User: The target is a HAD family hydrolase from Rhodobacterales: MKFDAVIFDLDGTLIDTEALGWQAGRRAFAEQGIDLEEDLFHQLVGRDKQTGGAIIRARYDDVDMAQIERRWAEIVGELYATDGIPHKPGLLDALAAVDAAGLPKAICTSSQQGEAELKMTATGLHSHFDVVVTVAHVENAKPAPEPYLLAAQQLGVAPGRALAFEDSETGAQAAFAAGLTVVQVPDVIPSSRRFAHFVADDLMAGLKWAGIIG

The starting nanobody, numbered sequentially along its chain, is: QVQLVETGGGLVQAGGSLRLSCAASGRTVRLQYMAWFRQAPGTEREFVALISWDGRTEYADSVKGRFVISRDNDKNMAYLQMNSLKSEDTAIYYCGATRVLVLKLDSLAKLIPYWGQGTQVTVSS

Here is the predicted structure of the unmutated complex.
């Protein structure tokens, strides 16, 4: 299996933004005297506001939901600014392996441009990529194929010759619809396997499956 | 696809001024960068100036303080005001654009998918 480029999602794929969400959630709930349980946090990931609120209220009595939502978002922002964002396992080794194979790399993210720039600077990823496709650059966001089609076009490769790494169903669906080969590396939510050619435990395993690493 | 058309080139005396325009048409999504490059005979295309959607600019050292890039996002136009022109500024000037964030200026020429056909600028001594 041969590829001419590798296109990566950012959040949950290269960097562990969910770990900061968990940290921030624990602090927000602790402000109301609640010890947020990790299994409940995992049930909240990817849920809309009403569904998440119902889950929280079913587990914990006396929660001020408006304050939780506000404080959780505020604390996430504070953690980005002070602590940075952790890399996902094997990130730098994976990027080095793609470079050793002589393949161009891009980021394809649902983040706004300013947020993507901040995250890449805070994580040291700025120097590893020439191209970032953000939600500001497309008319139709993920799960539409446009973001991955644009990334492939920008790198000068046919979509069928590009390898995508994604963590989420929404992102995997976008890459699959664009005609890329999709490796899904689930973060918190398990893969449905509907939009992945391979489900890997980490980035290095995906690169091995794709034949980029021996 | 995006089409770019340059206008405003011509013959000008050294020390004079010229204003280039670049009109973009085609897709409705914003152009993250609009840039000017130039190419003299026997040389590679060289970076002159760029401007981002939000107004941030970069210039080649050889033109700093003499050239000013600007854009009108509503009209999808970019402009290059060239002042204090020197014979060394003689070249074909190309407008380039890209929709995406390009993190390294050294890679910009390679990553620009949309180019105009160029406009000649000739600076007489």
């Amino acid at each position: 299996m041969k590829f001419d480029a590798v296109i990566f999602d950012l959040d949950g794929t290269l960097i562990d933004t969910e770990a900061l969400g968990w940290q921030a959630g624990r602090r927000a709930f602790a402000e109301q005297g609640i010890d947020l349980e990790e299994d409940l946090f995992h049930q909240l990931v990817g849920r809309d506001k009403q569904t998440g609120g119902a889950i929280i209220r079913a587990r914990y009595d006396d929660v001020d939901m408006a304050q939780i939502e506000r404080r959780w978002a505020e604390i996430v922002g504070e953690l980005y600014a002070t602590d940075g964002i952790p890399h996902k396992p094997g990130l730098l080794d994976a990027l080095a392996a793609v470079d050793a194979a002589g393949l161009p790399k891009a980021i394809c993210t649902s983040s706004q441009q300013g947020e993507a720039e901040l995250k890449m600077t805070a994580t040291g990823l700025h120097s590893h990529f020439d191209v970032v496709v953000t939600v500001a650059h497309v008319e139709n966001a993920k799960p539409a194929p446009e973001p991955y089609l644009l990334a492939a076009q920008q790198l000068g490769v046919a979509p069928g010759r590009a390898l995508a790494f994604e963590d989420s169903e929404t992102g995997a669906q976008a890459a699959f619809a664009a005609g890329l080969t999709v490796v899904q590396v689930p973060d918190v939510i398990p893969s449905s396997r509907r939009f992945a050619h391979f489900v890997a435990d980490d980035l290095m395993a995906g690169l091995k499956w794709a034949g980029i690493i021996g | 696809q995006v089409q770019l058309v340059e206008t405003g080139g011509g013959l000008v005396q050294a020390g004079g001024s010229l204003r280039l325009s670049c009109a973009a048409s085609g897709r409705t999504v914003r152009l993250q960068y609009m840039a000017w490059f130039r190419q003299a005979p026997g040389t590679e295309r060289e970076f002159v100036a760029l401007i981002s959607w939000d107004g941030r600019t970069e210039y080649a050292d050889s033109v700093k303080g003499r050239f000013v890039i600007s854009r009108d996002n509503d009209k999808n136009m970019a402009y290059l005001q060239m002042n204090s022109l020197k014979s060394e500024d003689t070249a074909i000037y190309y407008c380039g654009a890209t929709r995406v964030l390009v993190l390294k200026l050294d890679s910009l020429a390679k990553l620009i998918p949309y180019w105009g056909q160029g406009t000649q600028v000739t600076v007489s001594s």

Advisor: None of these binders has been made or tested; all structures and binding effects are predictions.

User: The binder's R99, in CDR3, forms a salt bridge with target E146, hydrogen-bonds to the H137 backbone and rests against L150. Is the R99Y variant predicted to be the better binder?

Advisor: No, predicted far worse, with no reliable binding pose. Tyrosine lacks the positive charge that pairs with target E146, which probably contributes.

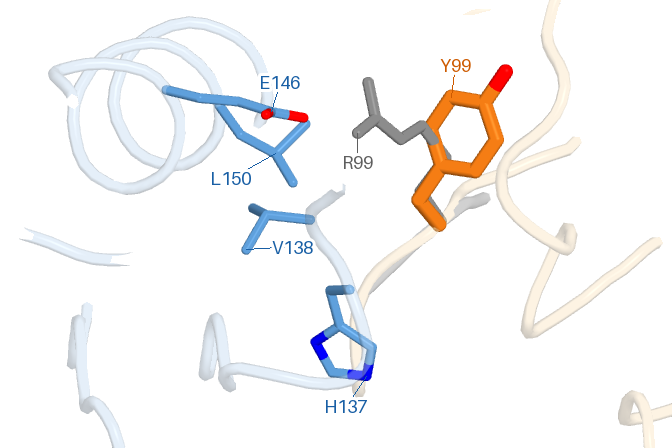
R99Y is shown with target H137, V138, E146 and L150, with the old side chain gray, the new one orange and target residues blue. Dashes in these pictures mark polar contacts in a single prediction; the description keeps to bonds found in a majority of the models.

User: Binder Y114, in CDR3, only grazes target Q153. Might you tell me whether Y114R weakens predicted binding?

Advisor: Yes, it is predicted to be much weaker than the parent sequence, and its placement is uncertain. So slight an original contact does not explain the loss.

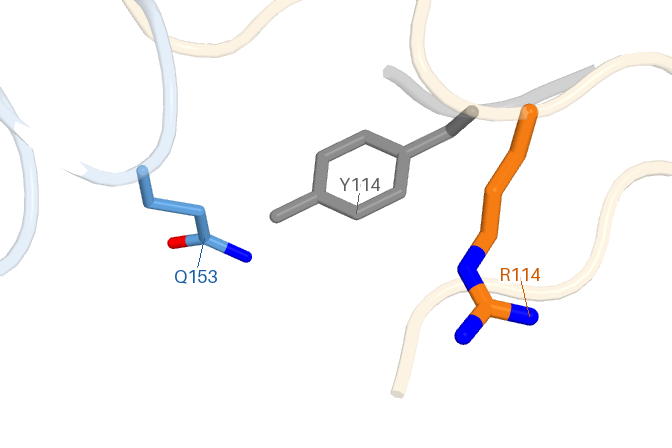
Y114R is shown beside target Q153.

User: R99S replaces the binder arginine that meets target H137, E146 and L150. Does it improve predicted binding, or is it a liability?

Advisor: It's a severe predicted liability, leaving no convincing pose. Small serine and bulky tyrosine both fail here, suggesting that arginine's combination of charge and reach matters.

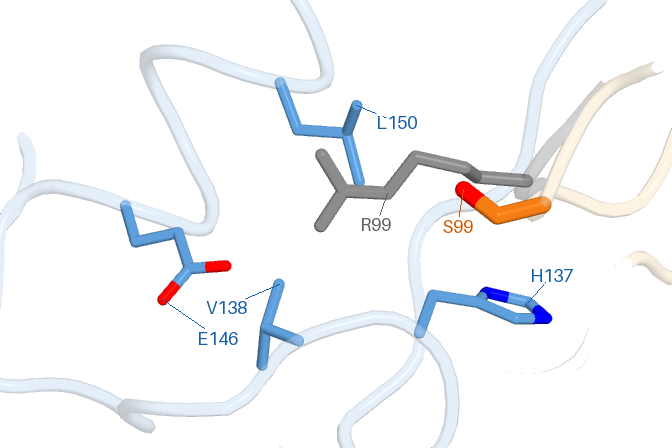
R99S is shown with target H137, V138, E146 and L150.

User: Binder R30, in CDR1, hydrogen-bonds to target Q113. R30Y would impair predicted recognition of the target. True?

Advisor: True, recognition is predicted to suffer badly. No dependable complex emerges, perhaps because a rigid ring cannot place its hydrogen-bonding group as flexible arginine does.

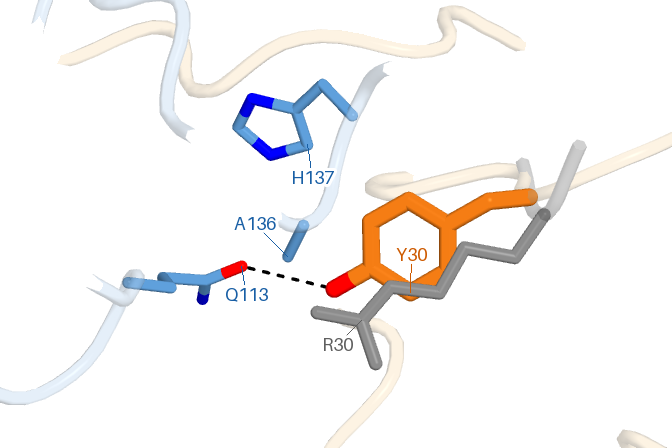
R30Y is shown near target Q113, A136 and H137.

User: Binder L101, in CDR3, nestles against target Q113, E117 and V132, and its backbone hydrogen-bonds to that of V132. Is the L101Y variant expected to hold on more tightly?

Advisor: Seemingly not; its predicted grip loosens sharply, and its position is unresolved. Tyrosine may be too large to fit while the two backbones stay paired.

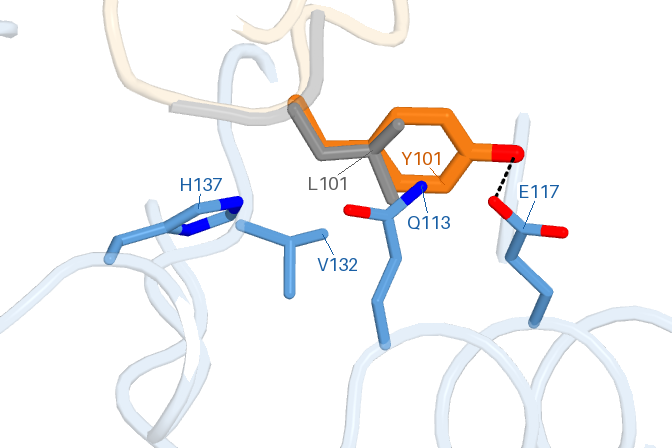
L101Y is shown among target Q113, E117, V132 and H137.

User: L101R changes the same leucine, beside target E117 and V132. Is this variant predicted to be the better binder?

Advisor: No, predicted far worse, without a trustworthy pose. Although target E117 offers a negative charge nearby, this spot appears to prefer a compact, nonpolar side chain.

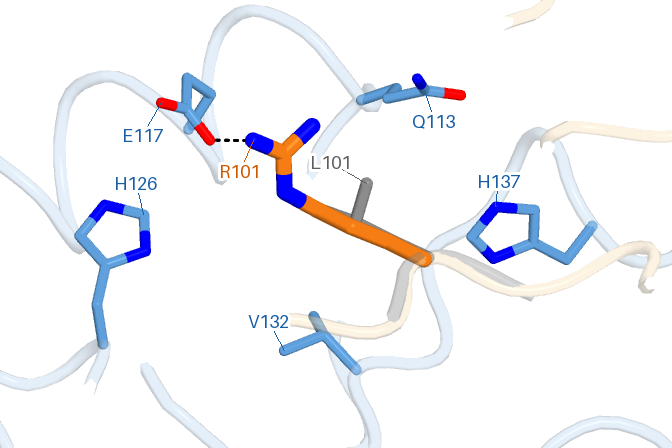
L101R is shown with target Q113, E117, H126, V132 and H137.

User: L101D/V102T alters that leucine along with binder V102, which brushes target D130. I wonder whether this makes a weaker binder in the predictions.

Advisor: Yes, a far weaker predicted binder, with no clear docking arrangement. Burying aspartate's charge against target V132 could be costly, but this step cannot separate the two mutations.

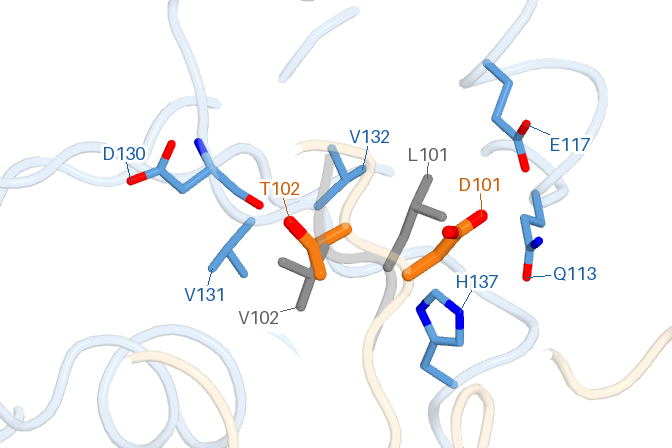
L101D/V102T is laid onto the parent sequence's pose, with target Q113, E117, D130, V131, V132 and H137.

User: Binder L111, in CDR3, lies against target V131 and uses its backbone to hydrogen-bond to Q154. Does L111F improve predicted binding, or is it a liability?

Advisor: It improves predicted binding, so L111F joins the parent sequence. F111 touches both target D130 and V131, though the Q154 bond is not seen in this structure. The broader ring probably covers more of the target's surface.

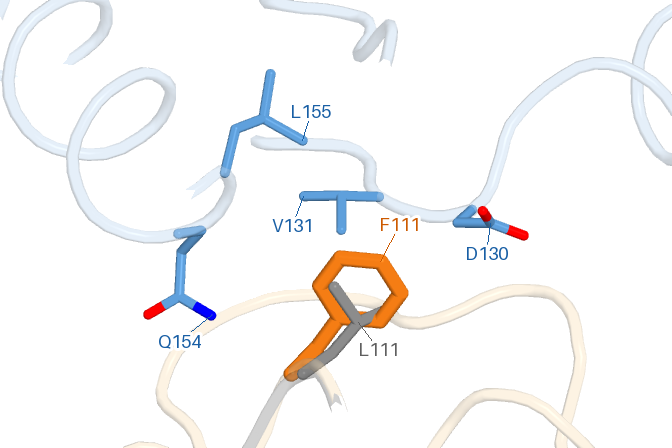
L111F is shown with target D130, V131, Q154 and L155.

User: In this parent sequence, CDR1 residue Q32 hydrogen-bonds to target Q113 and H137. Q32Y would impair predicted recognition. True?

Advisor: True, predicted recognition is greatly impaired, and the binder cannot be placed with confidence. Glutamine's amide both donates and accepts hydrogen bonds, in a geometry that bulkier tyrosine probably cannot reproduce.

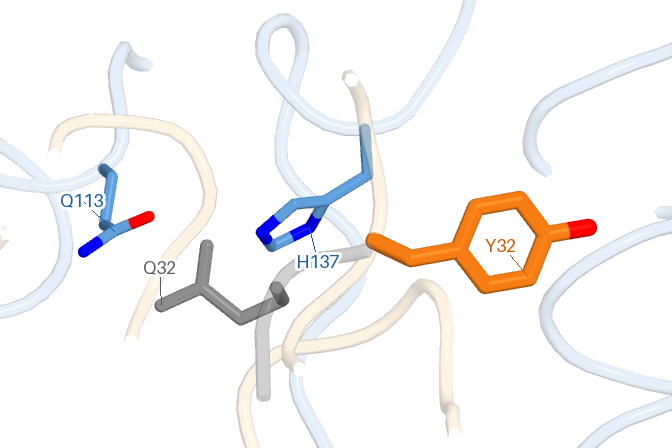
Q32Y is shown beside target Q113 and H137.

User: Binder S107, in CDR3, has no consistent contact with the target. Is the S107T variant expected to hold on more tightly?

Advisor: Seemingly not; its predicted grip stays similar, and the parent sequence keeps serine. T107 skims target D130, while binder L103 loses its packing against that residue. These small changes may offset each other.

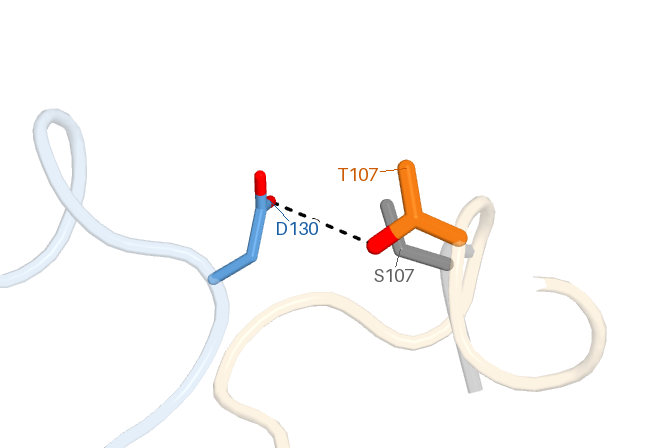
S107T is shown near target D130.

User: In CDR3, binder D106 makes no lasting target contact, and P113 lightly touches target Q154. Is the D106E/P113N variant predicted to be the better binder?

Advisor: Yes, predicted better, and both mutations carry forward. N113 hydrogen-bonds to target Q154, while E106 still has no regular partner. The new bond is a plausible cause, since asparagine offers polar groups that proline lacks, but neither mutation is assessed alone.

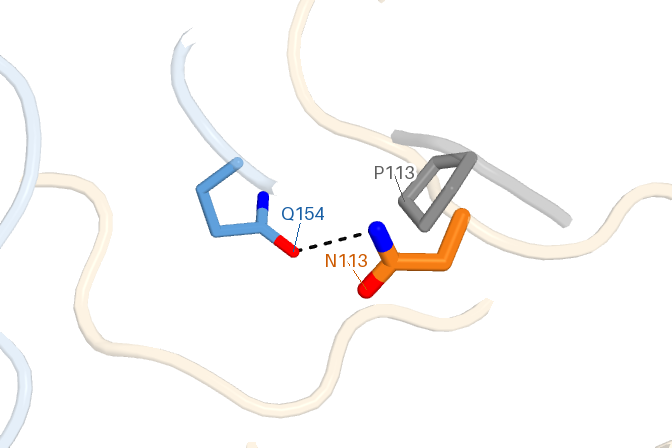
P113N is shown beside target Q154.

User: Binder V102 grazes target D130, while F111 covers D130 and V131 and now shows the backbone bond to Q154. Could you tell me whether V102L/F111T weakens predicted binding?

Advisor: Yes, predicted binding is far weaker, with no credible pose. Small, polar threonine probably cannot replace the ring's packing, although V102L may share the blame.

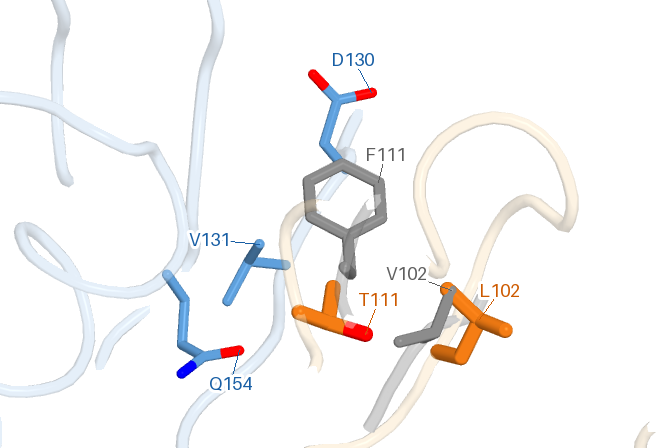
V102L/F111T is shown with target D130, V131 and Q154.

User: Binder L101 now contacts target Q113, E117, V132 and H137, still pairing backbones with V132. Does L101I improve predicted binding, or is it a liability?

Advisor: It improves predicted binding and enters the parent sequence. I101 keeps those interactions except the E117 contact, and binder R99 loses its bond to the target's H137 backbone. The contacts therefore don't explain the gain. Isoleucine preserves leucine's size and nonpolar character, and its branching near the backbone may favor the extended shape needed to pair with a target strand.

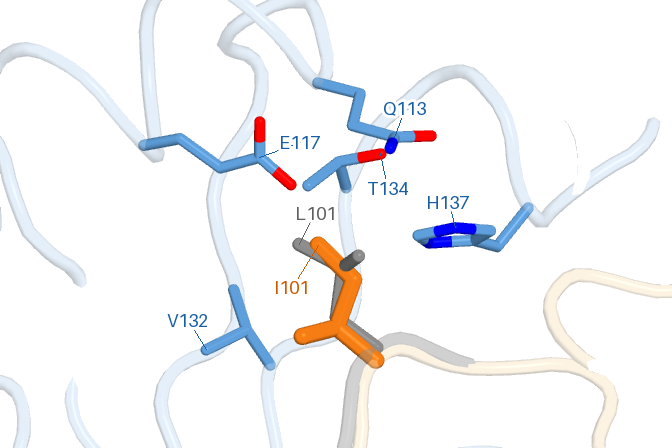
L101I is shown among target Q113, E117, V132, T134 and H137.

User: Binder L103, in CDR3, sits against target H126, F129, D130 and V132, with a backbone-to-backbone hydrogen bond to D130. L103D would impair predicted recognition. True?

Advisor: True, predicted recognition falls steeply, and no reliable arrangement remains. Aspartate likely fares poorly against nonpolar target F129 and V132, and may also be repelled by D130.

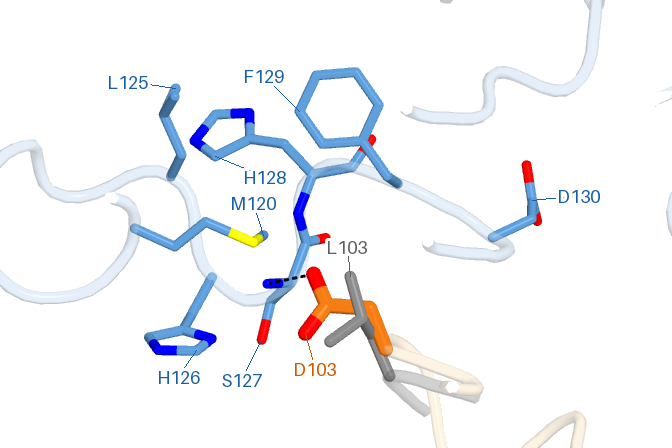
L103D is shown with target M120, H126, F129, D130 and their neighbors.

User: Binder R56, in CDR2, forms a salt bridge with target E117. Is the R56K variant expected to hold on more tightly?

Advisor: Seemingly not; its predicted grip stays similar, so the parent sequence retains arginine. K56 preserves the bridge, suggesting that either positive side chain serves. Elsewhere, binder R27 loses its salt bridge to target E139 without evident cost.

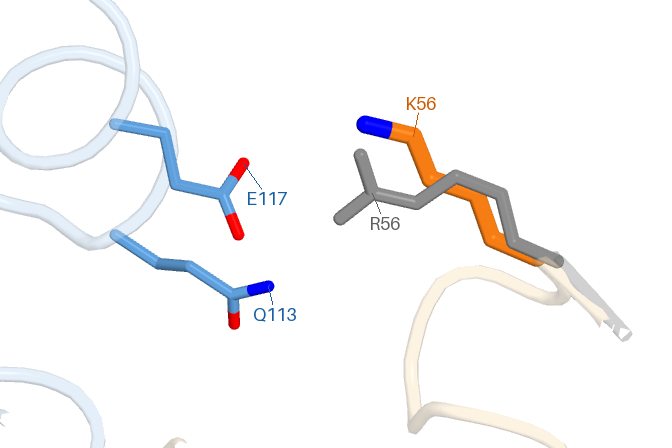
R56K is shown near target Q113 and E117.

User: Binder S107 still lacks a stable target contact. Is S107T predicted to give the better binder in the current parent sequence?

Advisor: No, predicted comparable, and it is not kept. T107 finds no steady partner either, which probably explains the indifference. The bridge between binder R27 and target E139 drops out here too.

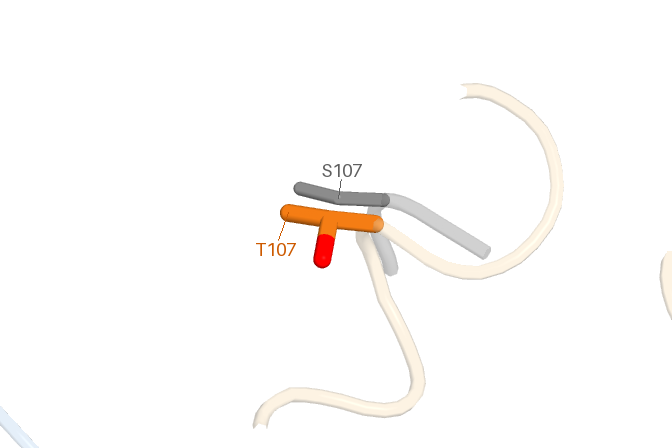
S107T is shown with no target residue close enough to draw.

User: Which design comes out best overall?

Advisor: The L101I/D106E/L111F/P113N variant, which has a confidently modelled interface and is predicted to bind far better than the start: QVQLVETGGGLVQAGGSLRLSCAASGRTVRLQYMAWFRQAPGTEREFVALISWDGRTEYADSVKGRFVISRDNDKNMAYLQMNSLKSEDTAIYYCGATRVIVLKLESLAKFINYWGQGTQVTVSS

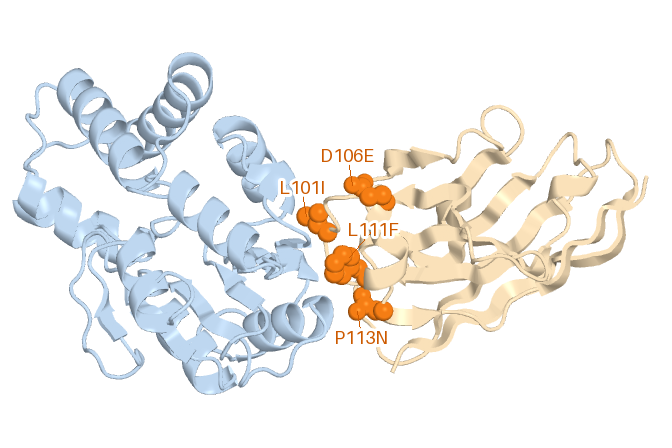
The whole final complex is shown with the target pale blue, the binder pale orange and side chains that differ from the start as orange spheres.

User: What does this target want from a binder?

Advisor: The predictions favor a nonpolar CDR3 lying along target D130 to V133, with binder positions 101 and 103 hydrogen-bonding backbone to backbone. Isoleucine is the best residue tried at 101. Around it, binder V100 contacts target V131, V133, L150 and Q154, binder L103 meets target F129 and V132, and binder F111 covers target D130, V131 and L155.

Beyond that core, they favor positive side chains facing the target's glutamates: arginine at binder 99 for E146, and arginine or lysine at 56 for E117. Binder R27's bridge to E139 seems more dispensable. Binder R30, Q32 and N113 supply hydrogen bonds to target Q113, H137 and Q154 respectively, though the gain with N113 is seen only alongside D106E.

The predictions argue against tyrosine at binder 30, 32, 99 or 101, serine at 99, and charge in the core, as with L101R or L103D. They also disfavor the pairs L101D/V102T and V102L/F111T. Threonine at binder 107 offers no predicted gain, while Y114 is worth keeping despite how little it touches.